Student: What are the starting molecules?

Tutor: The target is a sulfurtransferase from Pezizomycotina fungi, possibly just one domain. All structures and binding outcomes here are computed rather than measured.

Student: Here is the target sequence: MAALRRSLLLLSAPRANPQPVVRRFIAGLRFNSNGNGGLKRYSFEDIKALSSNPSPTRYLIDVREPHEFTAGYIPGAINLPIASSPDALLLPEEEFEERYGISKPDKAKSEVVFYCKAGIRSHSAAELARQAGYEKVAEYPGSWNEWVERSKQ

And the starting 71-residue minibinder: LRRLRRRIRREAERMIEKMLEILRDLENGSPDPRARRRMIRQLKRFFKKLDKFDNNFEDRDDDDDDDDDDQ

A model of the two together, with the target as the first chain:
Amino acid sequence: MAALRRSLLLLSAPRANPQPVVRRFIAGLRFNSNGNGGLKRYSFEDIKALSSNPSPTRYLIDVREPHEFTAGYIPGAINLPIASSPDALLLPEEEFEERYGISKPDKAKSEVVFYCKAGIRSHSAAELARQAGYEKVAEYPGSWNEWVERSKQ
Amino acid sequence: LRRLRRRIRREAERMIEKMLEILRDLENGSPDPRARRRMIRQLKRFFKKLDKFDNNFEDRDDDDDDDDDDQ
Repeated sequence: MAALRRSLLLLSAPRANPQPVVRRFIAGLRFNSNGNGGLKRYSFEDIKALSSNPSPTRYLIDVREPHEFTAGYIPGAINLPIASSPDALLLPEEEFEERYGISKPDKAKSEVVFYCKAGIRSHSAAELARQAGYEKVAEYPGSWNEWVERSKQ
Repeated sequence: LRRLRRRIRREAERMIEKMLEILRDLENGSPDPRARRRMIRQLKRFFKKLDKFDNNFEDRDDDDDDDDDDQ
């Protein structure tokens, strides 16, 4: 039992070069925010302000499934269900607009801010968007749980 | 729940690698529809597993077995 725990940590550092080439391609998309902390994270107060002051270049994205979104969502959010449609931001612009009824967020100019229920799905969705070439990616880690809790008070 | 999290992590690494492969094909303008469909299916499985984590806060087993002594 103890030996297994030790071995797991060594395995977490895959030395090989599984993605050195891919990281270089992604680095060519590095506009700036790299290296230091990963994704930008917004607080409840930041999201409350965002929700109250819409911007044509900022997207608040609820990645929960539709039945969750229908039951309640942060005002101003759009629903891109990540489990049902993980390829939404990979679609051609025209197909995205047909499917979701809005302009596809521009990879260089738009900020995309992700949330879900407890921050787990949205963290991976944000990473997927970053790897898809979106330069301004953020998450709301407190997500729906925090929004509901803070709104009760 | 520990074993489920480790399996999800391994699957995530595989899906990230496939996702990067598809993104590379999109960048080059030579998409492979079968590879894209496979990536989408794997991503759906991955996020469905994360959905379970996201909706289930009770991860007692992870806390009890947080002896990840790497050394």

How does it sit?

Tutor: It uses two helices. On the first, Leu20 and Leu23 touch target Gln131. On the second, Phe47 rests against target Ile82, Ala83, Pro86, Ser124 and Ala125. Binder Asp51 and Asp54 form salt bridges with target Arg121, and Asp54 also hydrogen-bonds to the target backbone from Lys117 to Ile120.

Student: Call the best design so far the parent. Is its Glu13Asp mutant predicted to strengthen or weaken binding?

Tutor: Neither; predicted binding stays about the same. Glu13 has no steady contact. The shorter Asp hydrogen-bonds to target His123 in a shifted pose, without evident benefit, so the parent stays.

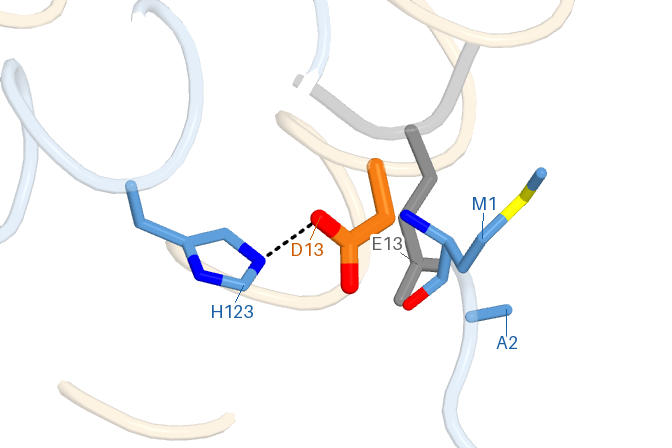
Glu13Asp near target His123, with the old side chain gray, the new one orange and target residues blue. These views use one predicted model apiece and draw its polar contacts as dashes; the text counts only contacts that most of the models share.

Student: Tell me whether Glu13Asp, Ile16Thr and Glu58Ser together leave binding better or worse.

Tutor: Better, by prediction, and this becomes the parent. None of the old residues has a steady contact. As the pose shifts, Thr16 hydrogen-bonds to target Ser124 and packs against it and Glu127. Ser58 grazes target Asn145, and Asp13 makes no lasting contact. The threonine hydroxyl is a plausible contributor, though it isn't tested alone.

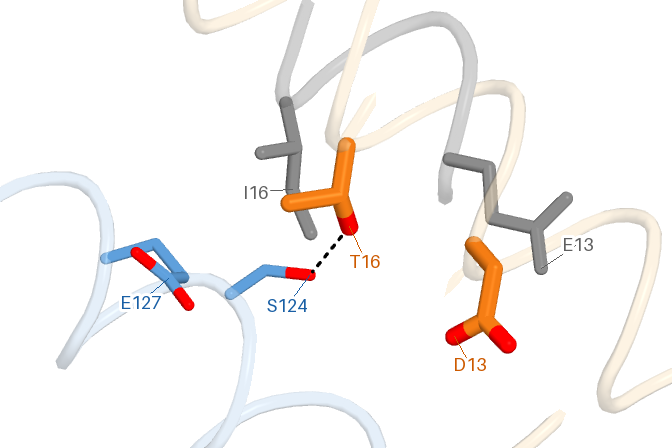
Ile16Thr and Glu13Asp, with target Ser124 and Glu127.

Student: Is it a worse binder after Leu23Ile, Ile40Thr and Phe47Tyr?

Tutor: Yes, it is predicted to bind worse. On the target, Ile23 loses Leu128, Thr40 only brushes Asp87, and Tyr47 gains hydrogen bonds to Ser124 but loses Ala125. The pose shifts, and the added bonds apparently don't repay the lost packing.

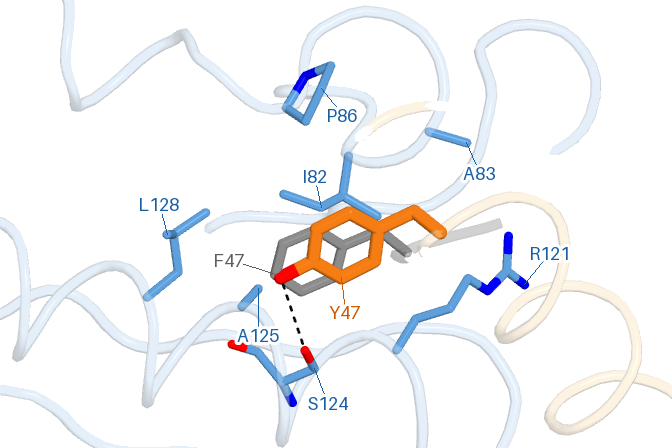
Phe47Tyr among target Ile82, Ala83, Pro86 and Ser124.

Student: Does Leu23His strengthen or weaken binding?

Tutor: It is predicted to strengthen it, and is carried forward. Leu23 packs against target Leu128 and Gln131. Histidine keeps Leu128, reaches Leu90 and Ala132, and hydrogen-bonds to Gln131. In the shifted pose, the backbones of binder Leu20 and Arg24 also bond to Gln131, while the second helix sheds some packing. A ring that both packs and hydrogen-bonds seems to suit this partly polar patch.

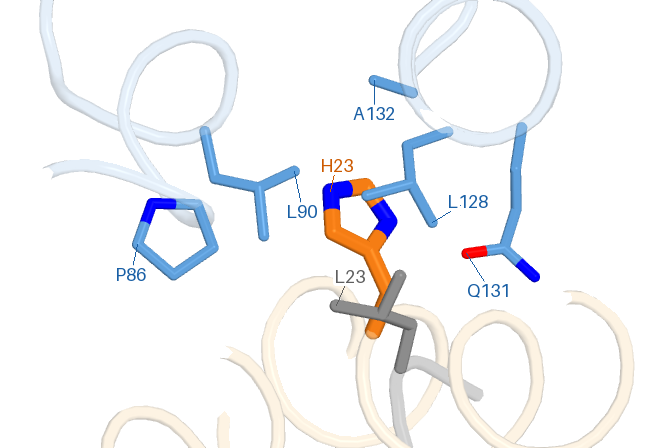
Leu23His beside target Leu90, Leu128, Gln131 and Ala132.

Student: Do Asp25Ile and Glu27Thr leave binding better or worse?

Tutor: Far worse, in the prediction. Position 25 has no steady contact either way, but Thr27 loses glutamate's packing on target Leu90. The pose moves, and binder Thr16 leaves target Ser124. Both new residues branch near the backbone, which helices tend to disfavor, so that may contribute.

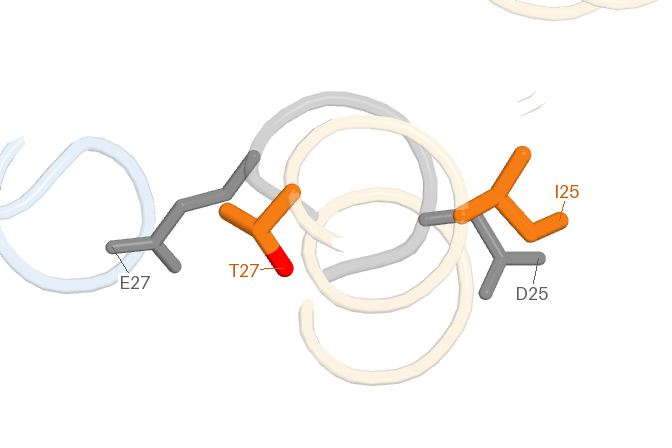
Glu27Thr and Asp25Ile, with no target residue close enough to draw.

Student: Is it a worse binder with Leu20Gly, Glu27Asn, Phe47Met and Asp54Ile?

Tutor: Yes, predicted binding is far worse, and no reliable pose emerges. The substitutions remove Leu20's packing on target Glu127, Leu128 and Gln131, alter the residues facing target Leu90 and Pro86, and delete Asp54's carboxylate. Blame can't be divided among them.

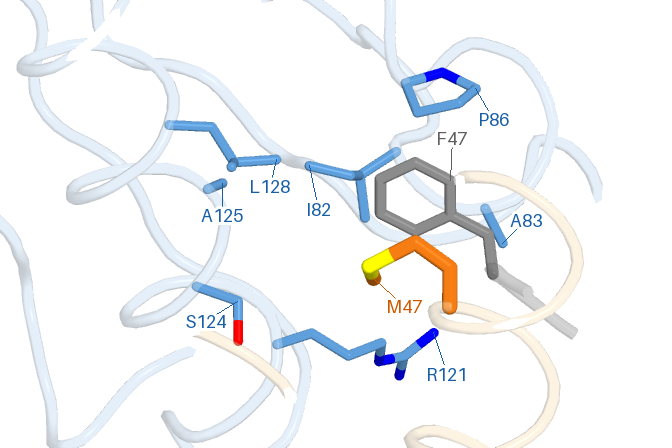
Phe47Met, with target Ile82, Ala83, Pro86 and Ser124.

Student: Do Glu21Leu, His23Ser, Arg24Ser and Lys44Ile strengthen or weaken binding?

Tutor: They are predicted to weaken it. Position 21 stays free and position 44 keeps target Pro86, but Ser23 and Ser24 both lose target Gln131 as the pose shifts. Serine is probably too small to replace histidine's packing.

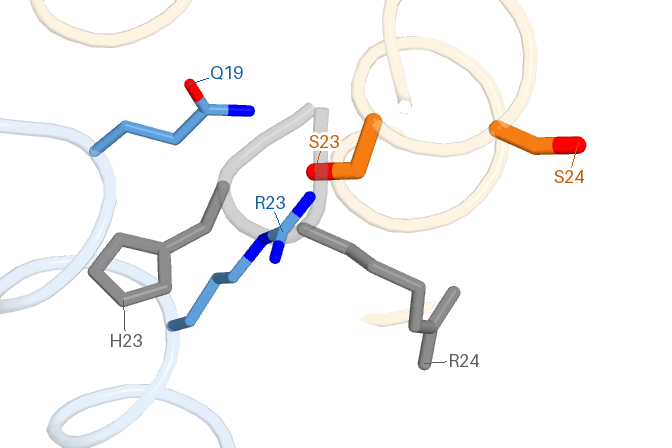
His23Ser and Arg24Ser near target Gln19 and Arg23.

Student: Tell me whether Glu21Tyr leaves binding better or worse.

Tutor: Neither; modelled binding looks about equal, so the parent stays. Neither side chain holds a contact with the target, leaving the ring little to contribute.

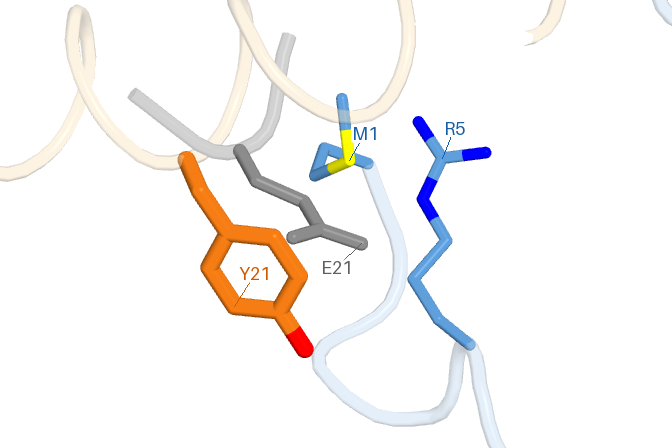
Glu21Tyr, with target Met1 and Arg5.

Student: Is it a worse binder after Asp25Glu, Leu43Met, Phe53Tyr and Asn55Tyr?

Tutor: No, it is expected to bind about the same, and the parent stands. Met43 adds target Leu128 to its Pro86 contact, and Tyr55 packs on target Lys117, which asparagine only grazes. But Tyr53 loosens on target Ile120, and Glu25 remains free. Gains and losses may cancel.

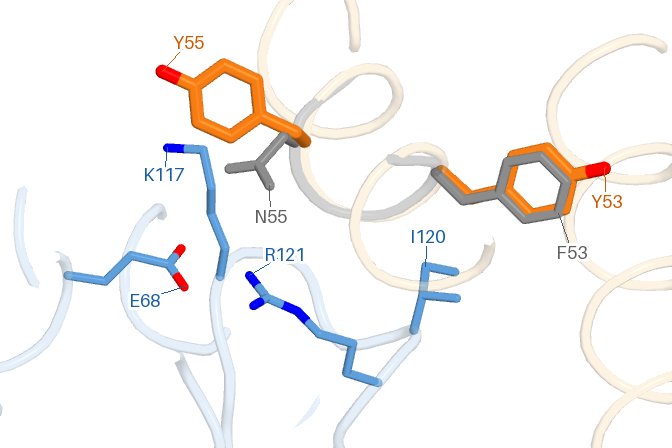
Asn55Tyr and Phe53Tyr near target Lys117 and Ile120.

Student: Do Leu20Arg, Arg24Trp, Asp25Ile and Arg60Tyr strengthen or weaken binding?

Tutor: They are predicted to weaken it greatly. Positions 25 and 60 remain free, while 20 and 24 lose their contacts, including both backbone bonds to target Gln131. The pose shifts, and binder Thr16 leaves target Ser124. A long, charged arginine may fit poorly where leucine meets target Leu128.

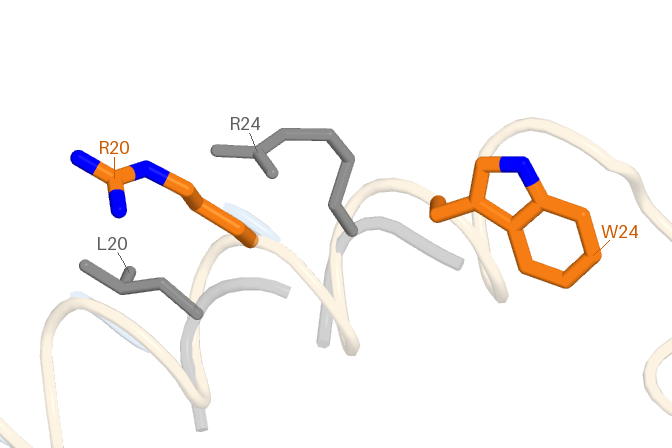
Leu20Arg and Arg24Trp, with no target residue close enough to draw.

Student: Do Arg9Val, Arg24Glu, Asp25Gly and Asp54Val leave binding better or worse?

Tutor: Far worse, as computed, with no trustworthy pose. In the parent, Arg9 only skims the target, Arg24 bonds through its backbone and Asp25 is free. Asp54 is therefore the main suspect, since valine can replace neither its hydrogen bonds nor its salt bridge. Glycine may also loosen the first helix.

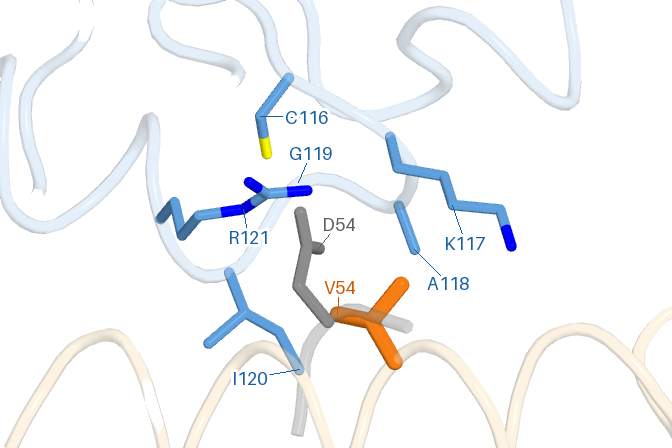
Asp54Val laid onto the parent's pose, beside target Cys116 through Arg121.

Student: Is it a worse binder after Asp51Thr and Phe57Met?

Tutor: No, it is predicted to bind better, and both are kept. Asp51 pairs with target Arg121 but also lies near the negative Glu65 and Glu68. Threonine gives up the salt bridge and keeps the packing. Met57 touches target Ala118 and Ile120, as phenylalanine does. Relief of charge repulsion is a likely explanation, although methionine could contribute.

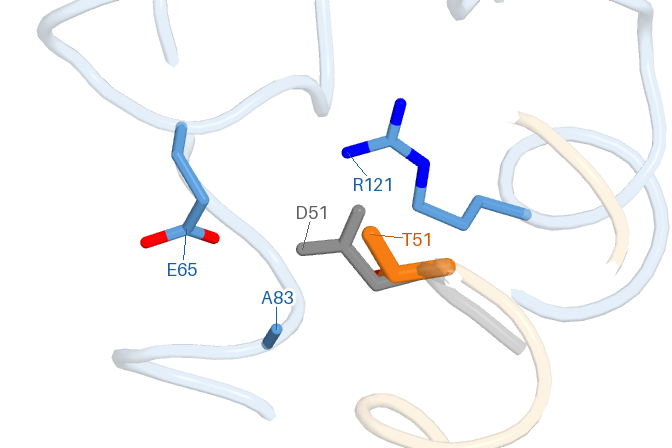
Asp51Thr near target Glu65, Ala83 and Arg121.

Student: Do Leu1Gly, Glu27His, Asn55Asp and Asp59Ala strengthen or weaken binding?

Tutor: They are predicted to strengthen it, giving a new parent. His27 keeps target Leu90, adds Ala132 and hydrogen-bonds to the backbone of Gln131. Asp55 turns a glancing contact with target Lys117 into a salt bridge, despite nearby Glu68. Binder Asp54 gains a bond to target Arg121's backbone. Positions 1 and 59 stay free, so 27 and 55 are the likelier contributors.

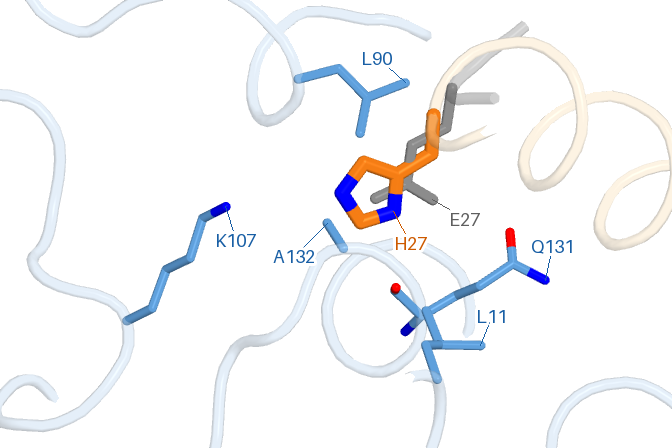
Glu27His beside target Leu90, Gln131 and Ala132.

Student: Tell me whether Arg9Thr leaves binding better or worse.

Tutor: Neither; predicted binding is about equal, and arginine stays. It only brushes target Gly119, Ile120 and His123, and threonine loses those contacts at no apparent cost.

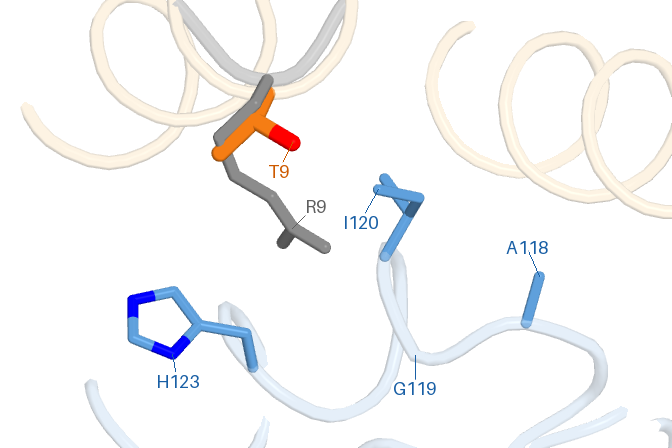
Arg9Thr, with target Gly119, Ile120 and His123.

Student: Is it a worse binder after Ala12Met, Glu17Gln and Asp54Trp?

Tutor: Yes, it is expected to bind worse. Met12 packs more fully on target Ile120, and position 17 stays free. Trp54 touches target Ala118 and Ile120 but loses aspartate's backbone bonds and salt bridge, and binder Asp55 loses target Lys117. This target loop appears to favor a small carboxylate, which can accept hydrogen bonds from several backbone NH groups.

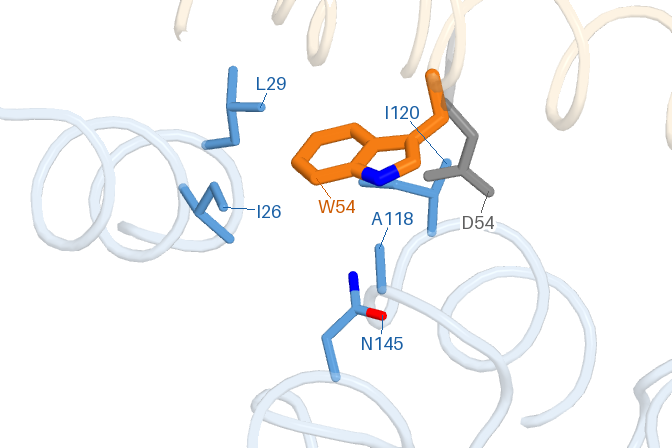
Asp54Trp near target Ala118, Ile120 and Asn145.

Student: Do Arg36Tyr, Leu50Thr and Thr51Lys strengthen or weaken binding?

Tutor: They are predicted to weaken it. Tyr36 gains a hydrogen bond to target Asp87, Thr50 still touches target Ile120, and Lys51 adds target Glu65 to its Arg121 contact. Yet the pose shifts and binder Thr16 loses its partners. Lysine beside the positive Arg121, or less nonpolar surface at 50, might be responsible.

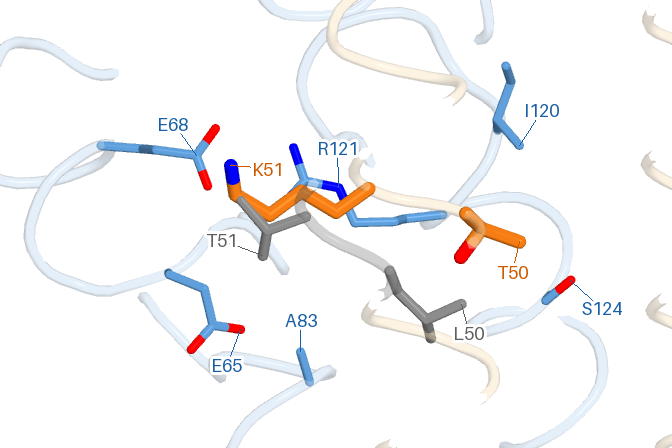
Thr51Lys and Leu50Thr near target Glu65, Ile120 and Arg121.

Student: Does Arg24Ala leave binding better or worse?

Tutor: Neither; computed binding looks about equal, and the parent stays. The bond to target Gln131 comes from the binder's backbone, so alanine keeps it. Losing arginine's side chain thus seems unlikely by itself to explain the earlier setbacks involving position 24.

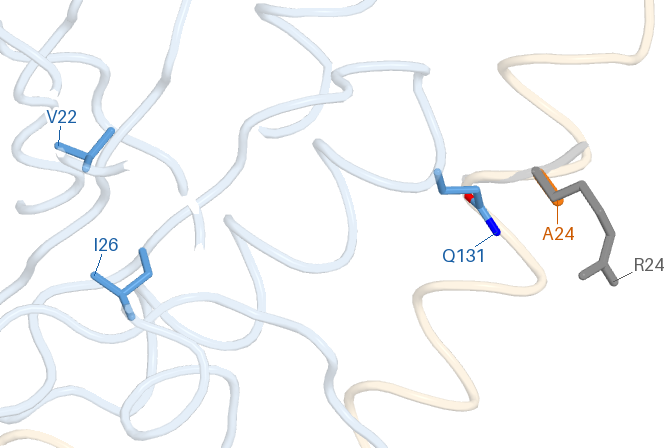
Arg24Ala, with target Val22, Ile26 and Gln131.

Student: Is it a worse binder after Ala12Arg, His23Lys, Arg36Val and Asp55Asn?

Tutor: Yes, it is predicted to bind far worse. In a shifted pose, Arg12 bonds to target Ile120 and Ser124, and Val36 meets target Val22 and Ile26. But Lys23 abandons histidine's patch and lies near the like charge of target Arg30, Asn55 loses the salt bridge, and binder Thr16 comes away. The new contacts apparently can't replace the old.

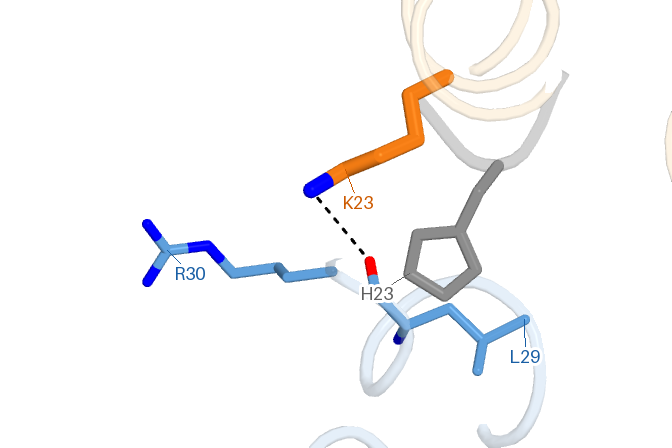
His23Lys near target Leu29 and Arg30.

Student: Do Arg9Thr and Phe47Leu strengthen or weaken binding?

Tutor: Neither; predicted binding stays about the same, and the parent remains. Thr9 again has no steady contact. Leu47 keeps target Ile82, Ala83 and Pro86 while losing Ser124 and Leu128, which suggests that nonpolar packing matters more here than an aromatic ring.

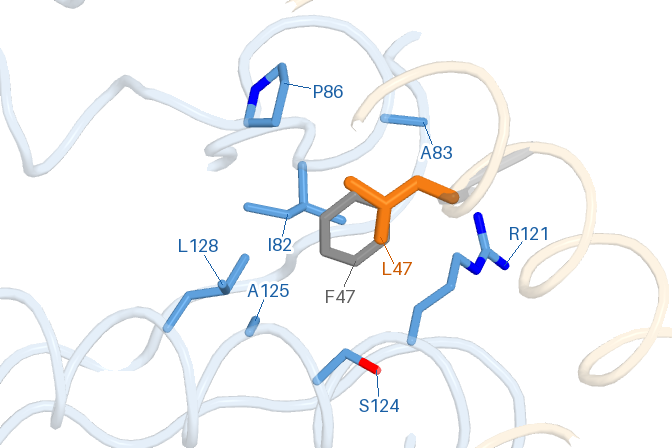
Phe47Leu among target Ile82, Ala83, Pro86 and Leu128.

Student: Which design comes out best overall?

Tutor: The current parent, with Leu1Gly, Glu13Asp, Ile16Thr, Leu23His, Glu27His, Asp51Thr, Asn55Asp, Phe57Met, Glu58Ser and Asp59Ala. It is predicted to bind far better than the start, with a confidently modelled interface.

Its sequence is: GRRLRRRIRREADRMTEKMLEIHRDLHNGSPDPRARRRMIRQLKRFFKKLTKFDDNMSARDDDDDDDDDDQ

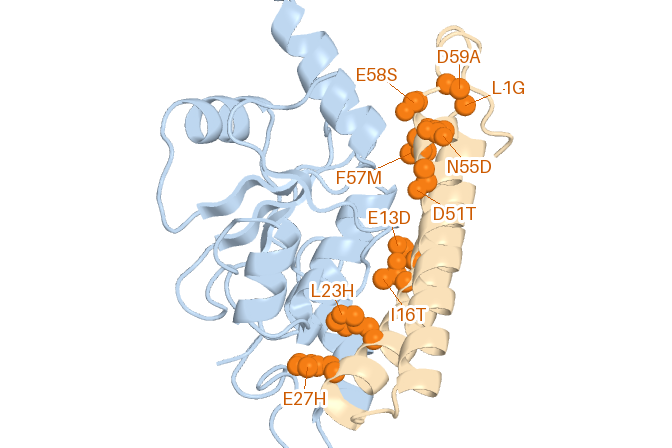
The final complex, target pale blue and binder pale orange, with side chains that differ from the start as orange spheres.

Student: So what does this target want from a binder?

Tutor: On the binder's first helix, the predictions favor Thr16 bonding to target Ser124, Leu20 against target Leu128, and histidines at 23 and 27 that pack on target Leu90 and Ala132 and bond to Gln131. His23 has the firmest support, because it is tested alone.

On the second helix, they favor Asp54 against the target backbone from Ala118 to Arg121, with neutral Thr51 and Asp55 facing target Arg121 and Lys117. Nonpolar side chains cover two target patches: Ile40, Leu43 and Phe or Leu at 47 around Pro86, and Leu50, Phe53 and Met57 on Ile120.

Binder positions 9, 21 and 24 each tolerate a single substitution. The predictions argue against replacing Asp54 with a nonpolar residue, putting glycine or arginine at 20, serine or lysine at 23, or a charge at 51, though those lessons come from combined substitutions. Extra contacts tend not to help when they come with a pose that pulls the first helix from its partners.